Minibinder design against a DUF4325 domain-containing protein

Our target was a DUF4325 domain-containing protein from an uncultured Bacteroides species.

Target sequence: MKTIRLTQAHRGPNSTMFTGRKQGYQVREELKLNQCDKDREEYEISVPEGTTSFNPSFFLGLFYESICNLGGIDNFHEKYKITFEDEDPEVIKCLKEDIADNERQAVIEYNNRK

Starting binder, 81 residues: QSAIERARIQFQRLLYEFRDLAERNEEARRFLESIVNDFRRLVAEILDDDDDDDDDDDDDENEIELFRFIRQARIMFRRYQ

The predicted pose of the binder on its target:
Amino acid sequence: MKTIRLTQAHRGPNSTMFTGRKQGYQVREELKLNQCDKDREEYEISVPEGTTSFNPSFFLGLFYESICNLGGIDNFHEKYKITFEDEDPEVIKCLKEDIADNERQAVIEYNNRK
Amino acid sequence: QSAIERARIQFQRLLYEFRDLAERNEEARRFLESIVNDFRRLVAEILDDDDDDDDDDDDDENEIELFRFIRQARIMFRRYQ
């Protein structure tokens, strides 16, 4: 399993949150996730320390196309594991709630793509 | 939007709650400045999306997103105390 680290630069200067669908698309391109989607590897995606939120817009920009390429949320979970570098359990809990909500929104969009 | 208005009130309370800490601790001050910038950015993105859609469900999701940010910011202030 290979690790892809999200960084402060991916949040932008003086930012504590991941937000913006266009920004998510840009990071997707920088990380070459279209190529990752097609290979035989599994990936850990690490969320950096100090992140206050991981917003639906950014999640969709980063990962919606992967969910489509992989054929649904279950296959996405087999391919990508999202992890958190923050040490505070309450921060980790909040970020896990963010990811779960983001995935529900992605599933809604995926089901409506027809 | 009423969700944005409620969130602004709660965010101002958060800033007031940690004002003295931010005056004493430079890292807390920098964090406070960052979350002010982020909150403004989040509100701006919510207002930009409203140009395209009138869905009432969006107000509930916007409120959840705004207050989740505020809650996490409050938790993170603890590391500077």

Every structure and binding effect here is a computed estimate that only experiments could confirm.

We began with D38S+L42P+R79L. The binder's D38 hydrogen-bonded to target S15 and T16, L42 grazed target M17, T19 and N55, and R79 formed a salt bridge with target E49. Taken together, these mutations appeared to disfavor predicted binding strongly. No reliable pose emerged. Lost polar contacts could be responsible, as could a proline disrupting the second helix.

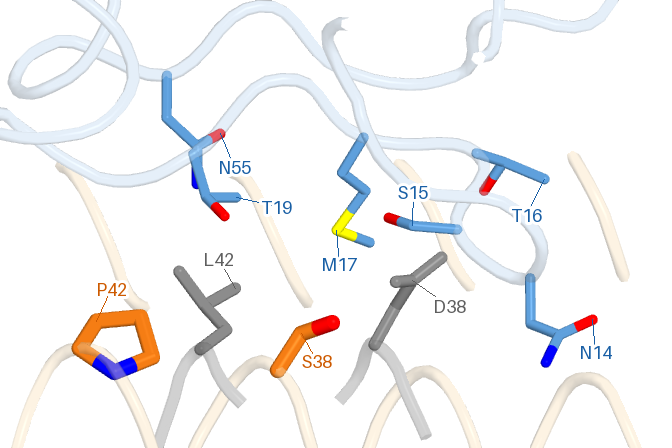
D38S and L42P near target S15, T16, M17 and T19, with old side chains gray, new ones orange and target residues blue. These views use one predicted model apiece and draw its polar contacts as dashes; a bond that most other predictions lack is treated as absent in the text.

Next came F31S, at a second-helix phenylalanine that rested against target T16 and T52. Relative to the parent, still the starting design, predicted binding deteriorated sharply. The complex could not be modelled with confidence, suggesting that a small polar serine could not replace the ring's packing.

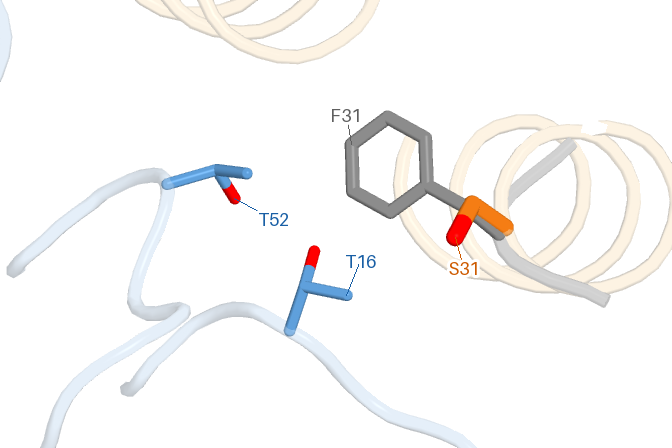
F31S beside target T16 and T52.

F69Q replaced a third-helix phenylalanine lying against target M17 and T52. The bottom line was essentially unaffected predicted binding, so the parent stayed. Glutamine hydrogen-bonded to target T52 and S53, while contacts elsewhere came and went. Polar bonds may have compensated for the lost packing.

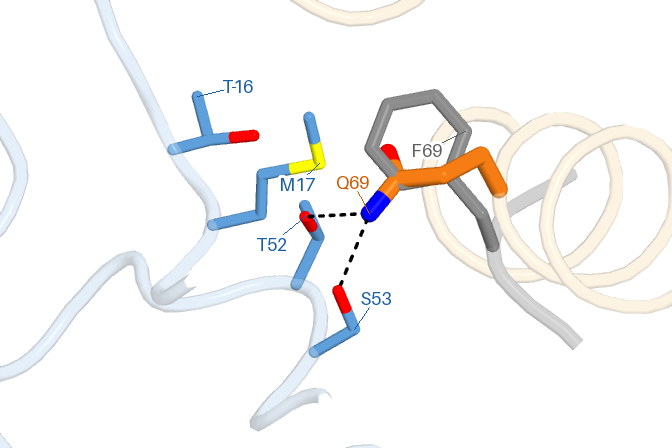
F69Q with target T16, M17, T52 and S53.

D38S+I75E+R78M changed the aspartate bonded to target S15 and T16, along with two third-helix residues that met target E90, I75 by packing and R78 by a salt bridge. Were these adopted, the target would be expected to be held far more weakly. There was no trustworthy pose. Placing an acid beside E90 while removing its positive partner probably hurt, though D38S may also have contributed.

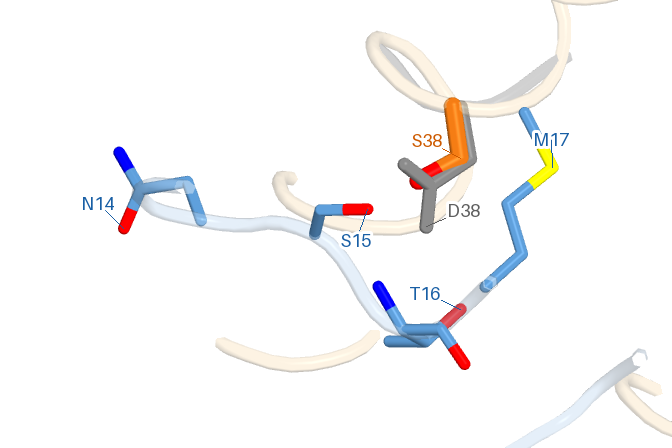
D38S laid onto the parent's pose, near target S15, T16 and M17.

In L42Y+Q72E+R79Q, the most connected residue was Q72, which bonded to the backbone of target T51 and T52 and packed against T52, V91 and C94. L42 skimmed target M17, and R79 paired with target E49. The binder was now predicted to bind much less readily, and its placement was uncertain. Glutamate may have been costly to bury against V91 and C94, but it was not tested alone.

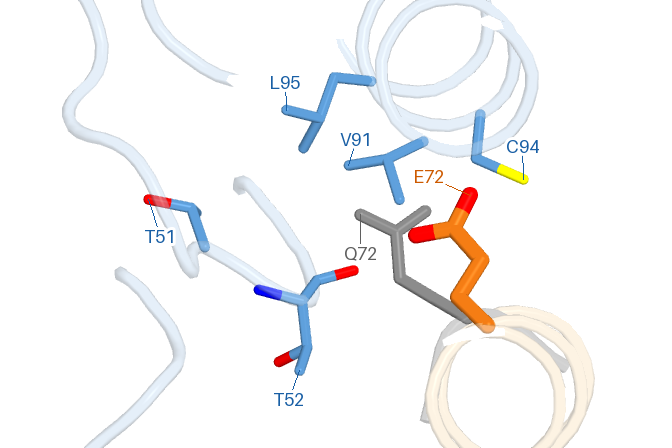
Q72E laid onto the parent's pose, among target T51, T52, V91 and C94.

L42Y+F69N+R79T altered two binder residues touching target M17, plus the partner of target E49. As a set, they appeared to weigh heavily against binding in the prediction. No dependable complex formed. Since position 69 had tolerated glutamine, losing its ring was unlikely to be the whole explanation.

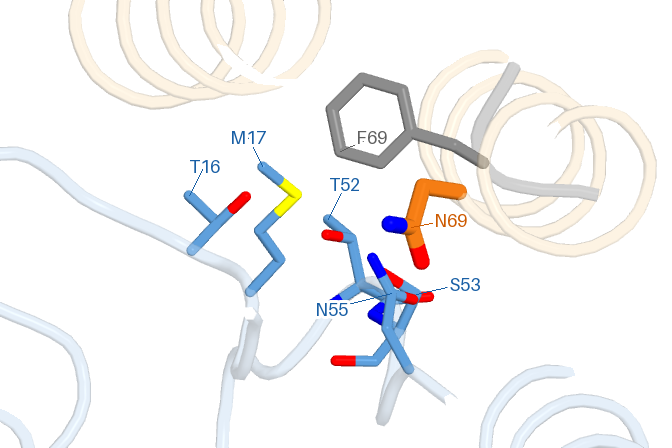
F69N laid onto the parent's pose, near target M17, T52 and S53.

F31L+D38Y+I75H changed the residues packing on target T16 and T52, bonding to S15 and T16, and leaning on E90, respectively. Against the parent, computed binding fell steeply, leaving no credible pose. A bulky tyrosine probably could not reproduce aspartate's hydrogen bonds to the target loop, although either companion mutation could share the blame.

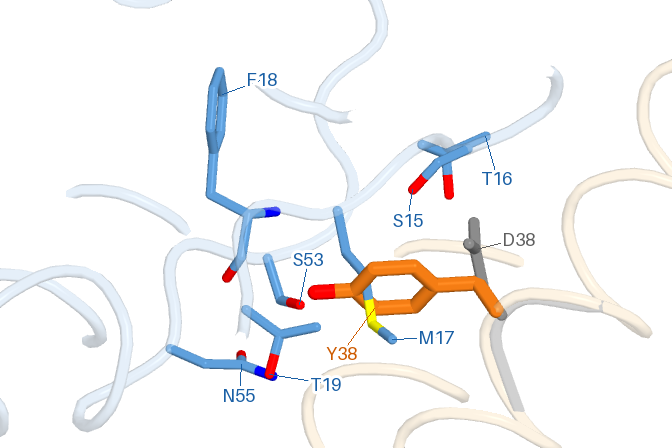
D38Y laid onto the parent's pose, beside target S15, T16 and M17.

Then came L42E+E65D+R68M. Besides the lightly engaged L42, this touched E65, hydrogen-bonded to target N55, and R68, salt-bridged to target D98 and D101. The net result was far poorer predicted binding, with no settled pose. Methionine could not pair with those aspartates, which offered one plausible cause.

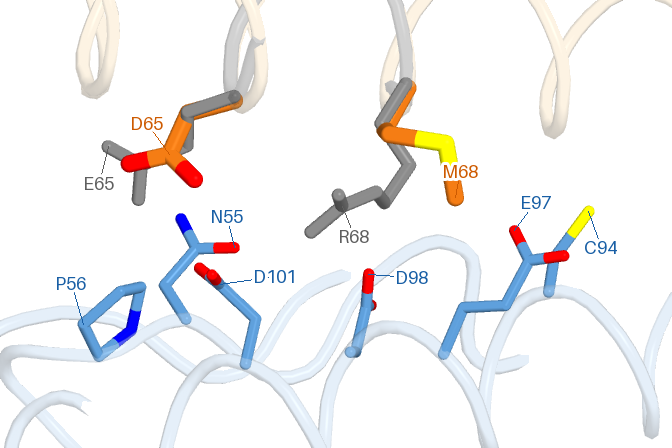
R68M and E65D laid onto the parent's pose, near target N55, D98 and D101.

L42I+R68L+R71K again varied the leucine near target M17 and the arginine facing D98 and D101, and added R71, the partner of target E97. With these in place, the modelled hold on the target was much weaker, and no convincing arrangement was found. Two substitutions were chemically conservative, so suspicion fell on the charge lost at 68, without proof.

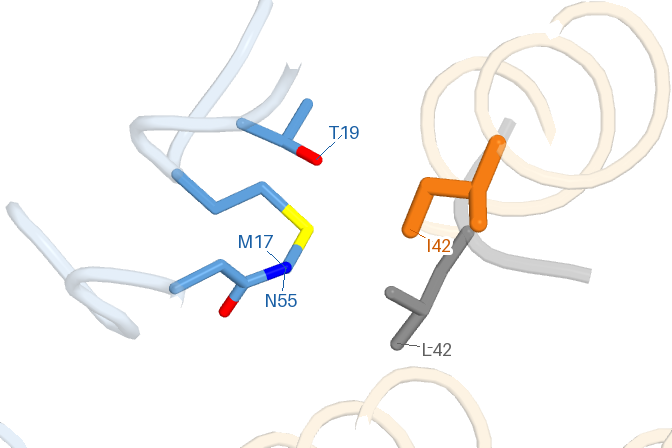
L42I near target M17, T19 and N55.

I35Y+L42N+E45P lay wholly in the second helix, where I35 brushed target T16, L42 brushed M17, and E45 hydrogen-bonded to T19. This binder was predicted to engage the target far less readily and could not be placed reliably. Proline would remove the bond to T19 and might also distort the helix.

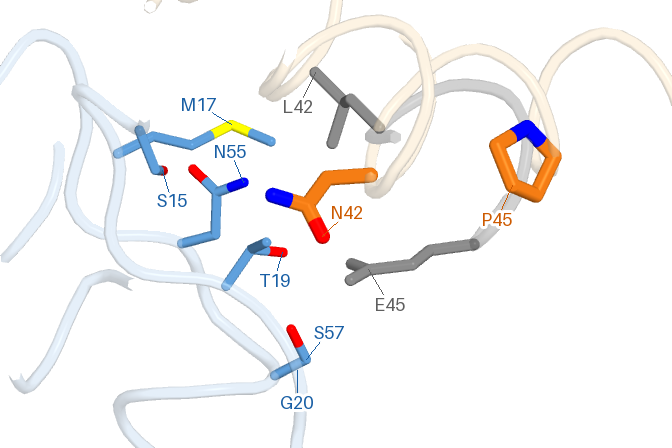
E45P and L42N laid onto the parent's pose, near target M17, T19 and N55.

E65S shortened the third-helix glutamate that bonded to and packed against target N55. Taken on its own, it appeared to favor predicted binding, and it became the new parent. Serine made no lasting target contact. The binder's Q72 traded a backbone bond with target T52 for one with V91, and F69 lost touch with target M17. These contacts did not explain the gain, though shedding an acid near a partly acidic surface may have helped.

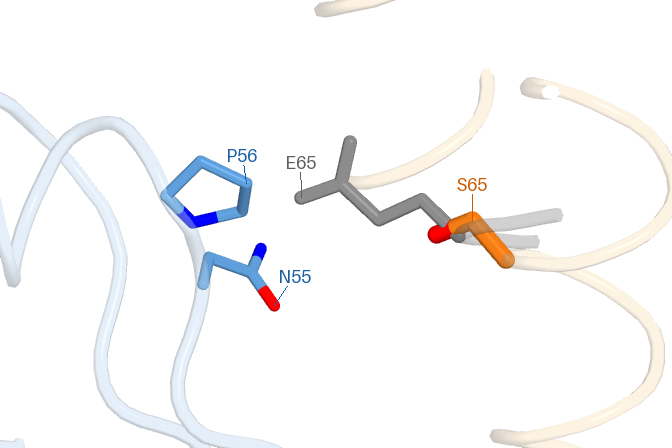
E65S beside target N55 and P56.

L42A trimmed a leucine that, in this parent, packed against target M17. Predicted binding persisted about unchanged, and the mutation was not kept. Alanine still reached M17, and the binder's F69 gained contact with target M17 and S53. Leucine's bulk therefore seemed dispensable.

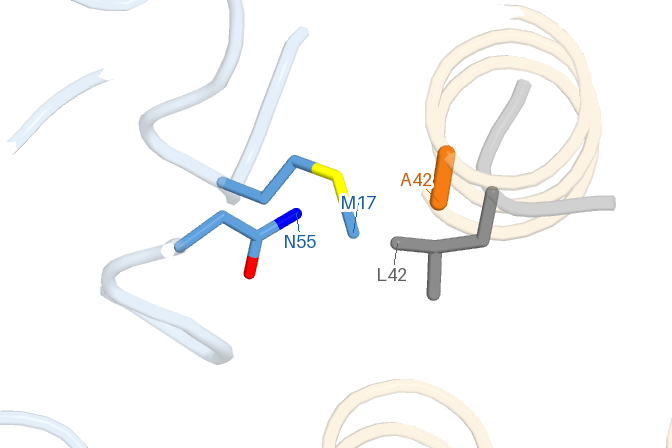
L42A near target M17 and N55.

M76F replaced a third-helix methionine nestled against target G50, T51, T52 and V91. The upshot was poorer predicted binding, so methionine stayed. Phenylalanine touched the same four residues, while the binder's Q72 switched its backbone bond from target V91 back to T52. The rigid ring may have fitted less comfortably in this setting, but the contacts gave no clear answer.

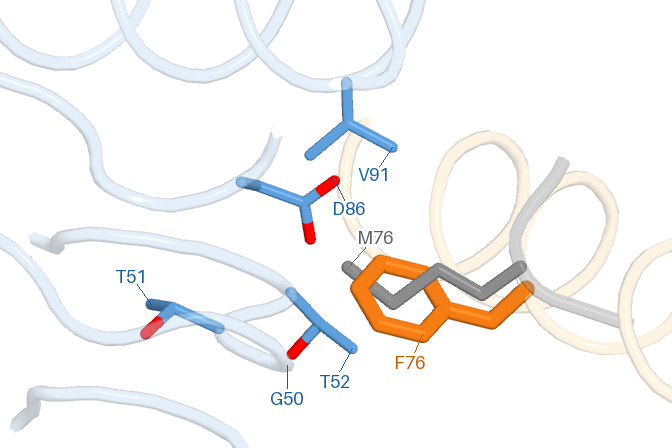
M76F among target G50, T51, T52 and V91.

R68N changed only the arginine that lay along target C94, E97 and D98 and formed salt bridges with D98 and D101. Were it adopted, the predicted grip would be far weaker. Asparagine made no sustained contact with the target. This acidic helix face apparently needed a long, positively charged partner, consistent with the earlier methionine and leucine variants.

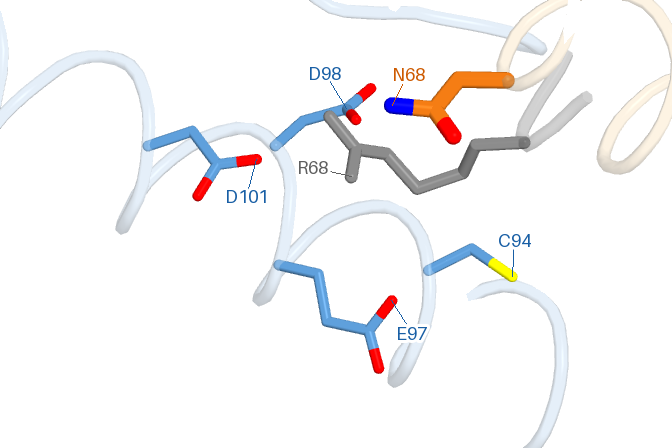
R68N facing target C94, E97, D98 and D101.

D55P fell in the binder's acidic loop, at an aspartate with no regular target contact. The binder was predicted to bind much as before, and the parent stood. Proline also stayed clear of the target, and a loop away from the interface could presumably accommodate it.

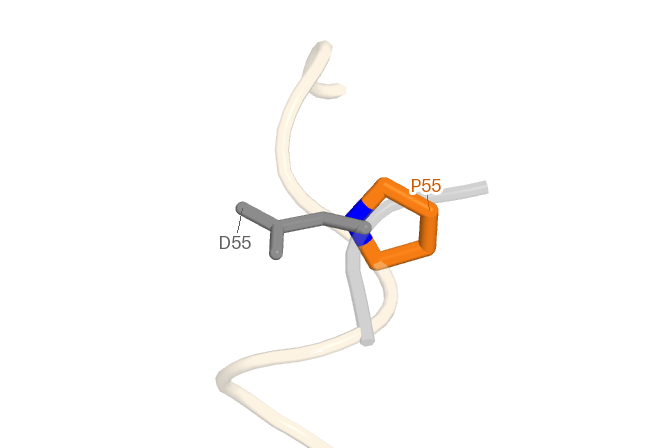
D55P, with no target residue close enough to draw.

R68F+Q72F+I75R reworked the third helix, where R68 paired with target D98 and D101, Q72 bonded to the backbone of T51 and V91, and I75 packed on E90. Together, they appeared strongly unfavorable for predicted binding, and no pose was reliable. Losing R68 may have sufficed, and a ring at 72 might have added crowding.

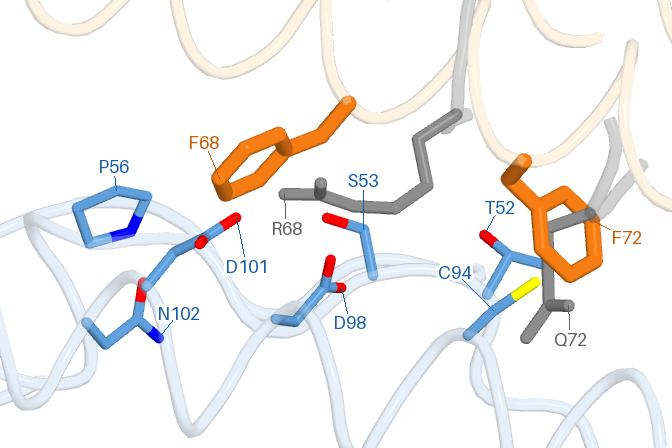
Q72F and R68F laid onto the parent's pose, near target T52, C94, D98 and D101.

S34A+D58Y+Q72V combined a serine grazing target N14 and T16, an aspartate with no steady partner, and the glutamine that bonded to target backbone and packed on T52, V91 and C94. Relative to the parent, predicted binding improved, and all three were carried forward. A34 packed against target N14, Y58 just reached Q105, and V72 kept the packing without the hydrogen bonds. The binder's M76 lost contact with target T51 and T52. A compact nonpolar valine plausibly suited its largely hydrophobic surroundings, but no single mutation could be credited.

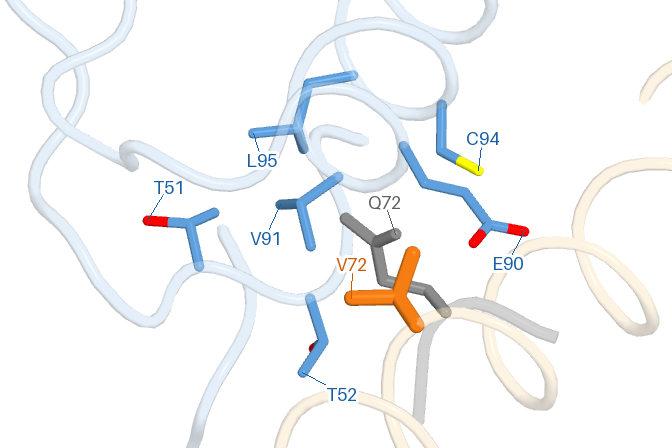
Q72V among target T52, V91 and C94.

N37R+D59I+M76F changed an asparagine skimming target N14, an aspartate without lasting target contact, and the methionine now resting on target G50 and V91. On balance, predicted binding was unaffected, and the parent was retained. R37 and I59 added little contact, while F76 also reached target T51, T52 and D86. Its earlier penalty may have been offset by its companions or eased in the new parent.

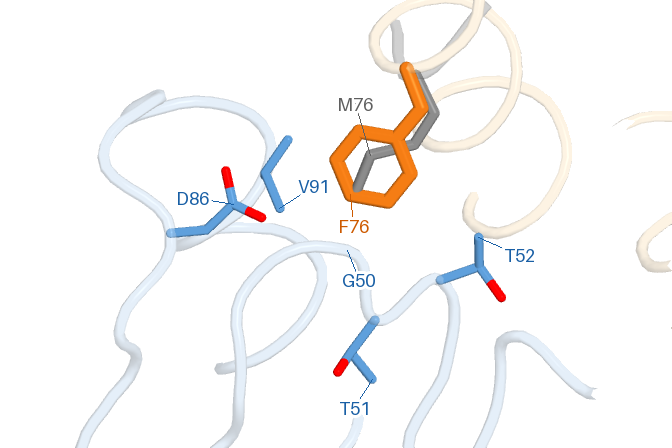
M76F with target G50, T51, T52, D86 and V91.

The best design overall therefore carried S34A+D58Y+E65S+Q72V. It was predicted to bind far better than the starting design, with a confidently modelled interface.

Final binder: QSAIERARIQFQRLLYEFRDLAERNEEARRFLEAIVNDFRRLVAEILDDDDDDDDDDYDDENEISLFRFIRVARIMFRRYQ

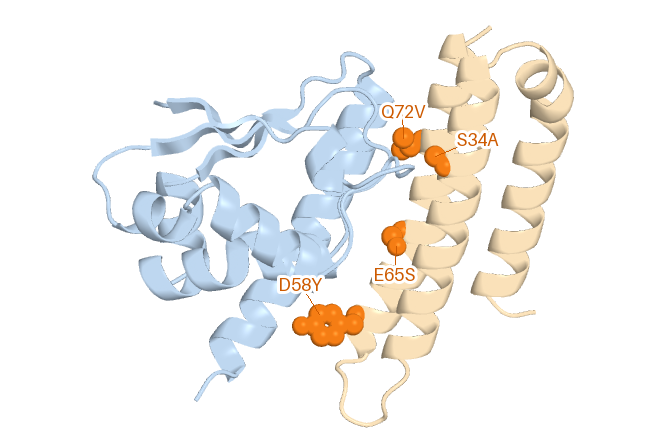
The whole final complex, with the target pale blue, the binder pale orange and side chains that differ from the start as orange spheres.

So what did this target want? The predictions most clearly favored two binder residues: a large hydrophobic F31 against target T16 and T52, and a long, positive R68 against target E97, D98 and D101. They also supported keeping D38 for its hydrogen bonds to target S15 and T16, though it was only ever changed in combination.

Around target G50, T52, E90, V91 and C94, the favored design used nonpolar side chains, V72, I75 and M76. Its polar contacts included E45 with target T19 and N55, E61 with target R104, and R79 with target D86, none tested individually. Serine was preferred to glutamate at binder position 65, while 42 tolerated alanine and 69 glutamine.

The predictions argued against shrinking F31 to serine or removing R68, and showed no benefit from phenylalanine at 76. More tentatively, they discouraged prolines in the second helix and new acids at 72 or 75.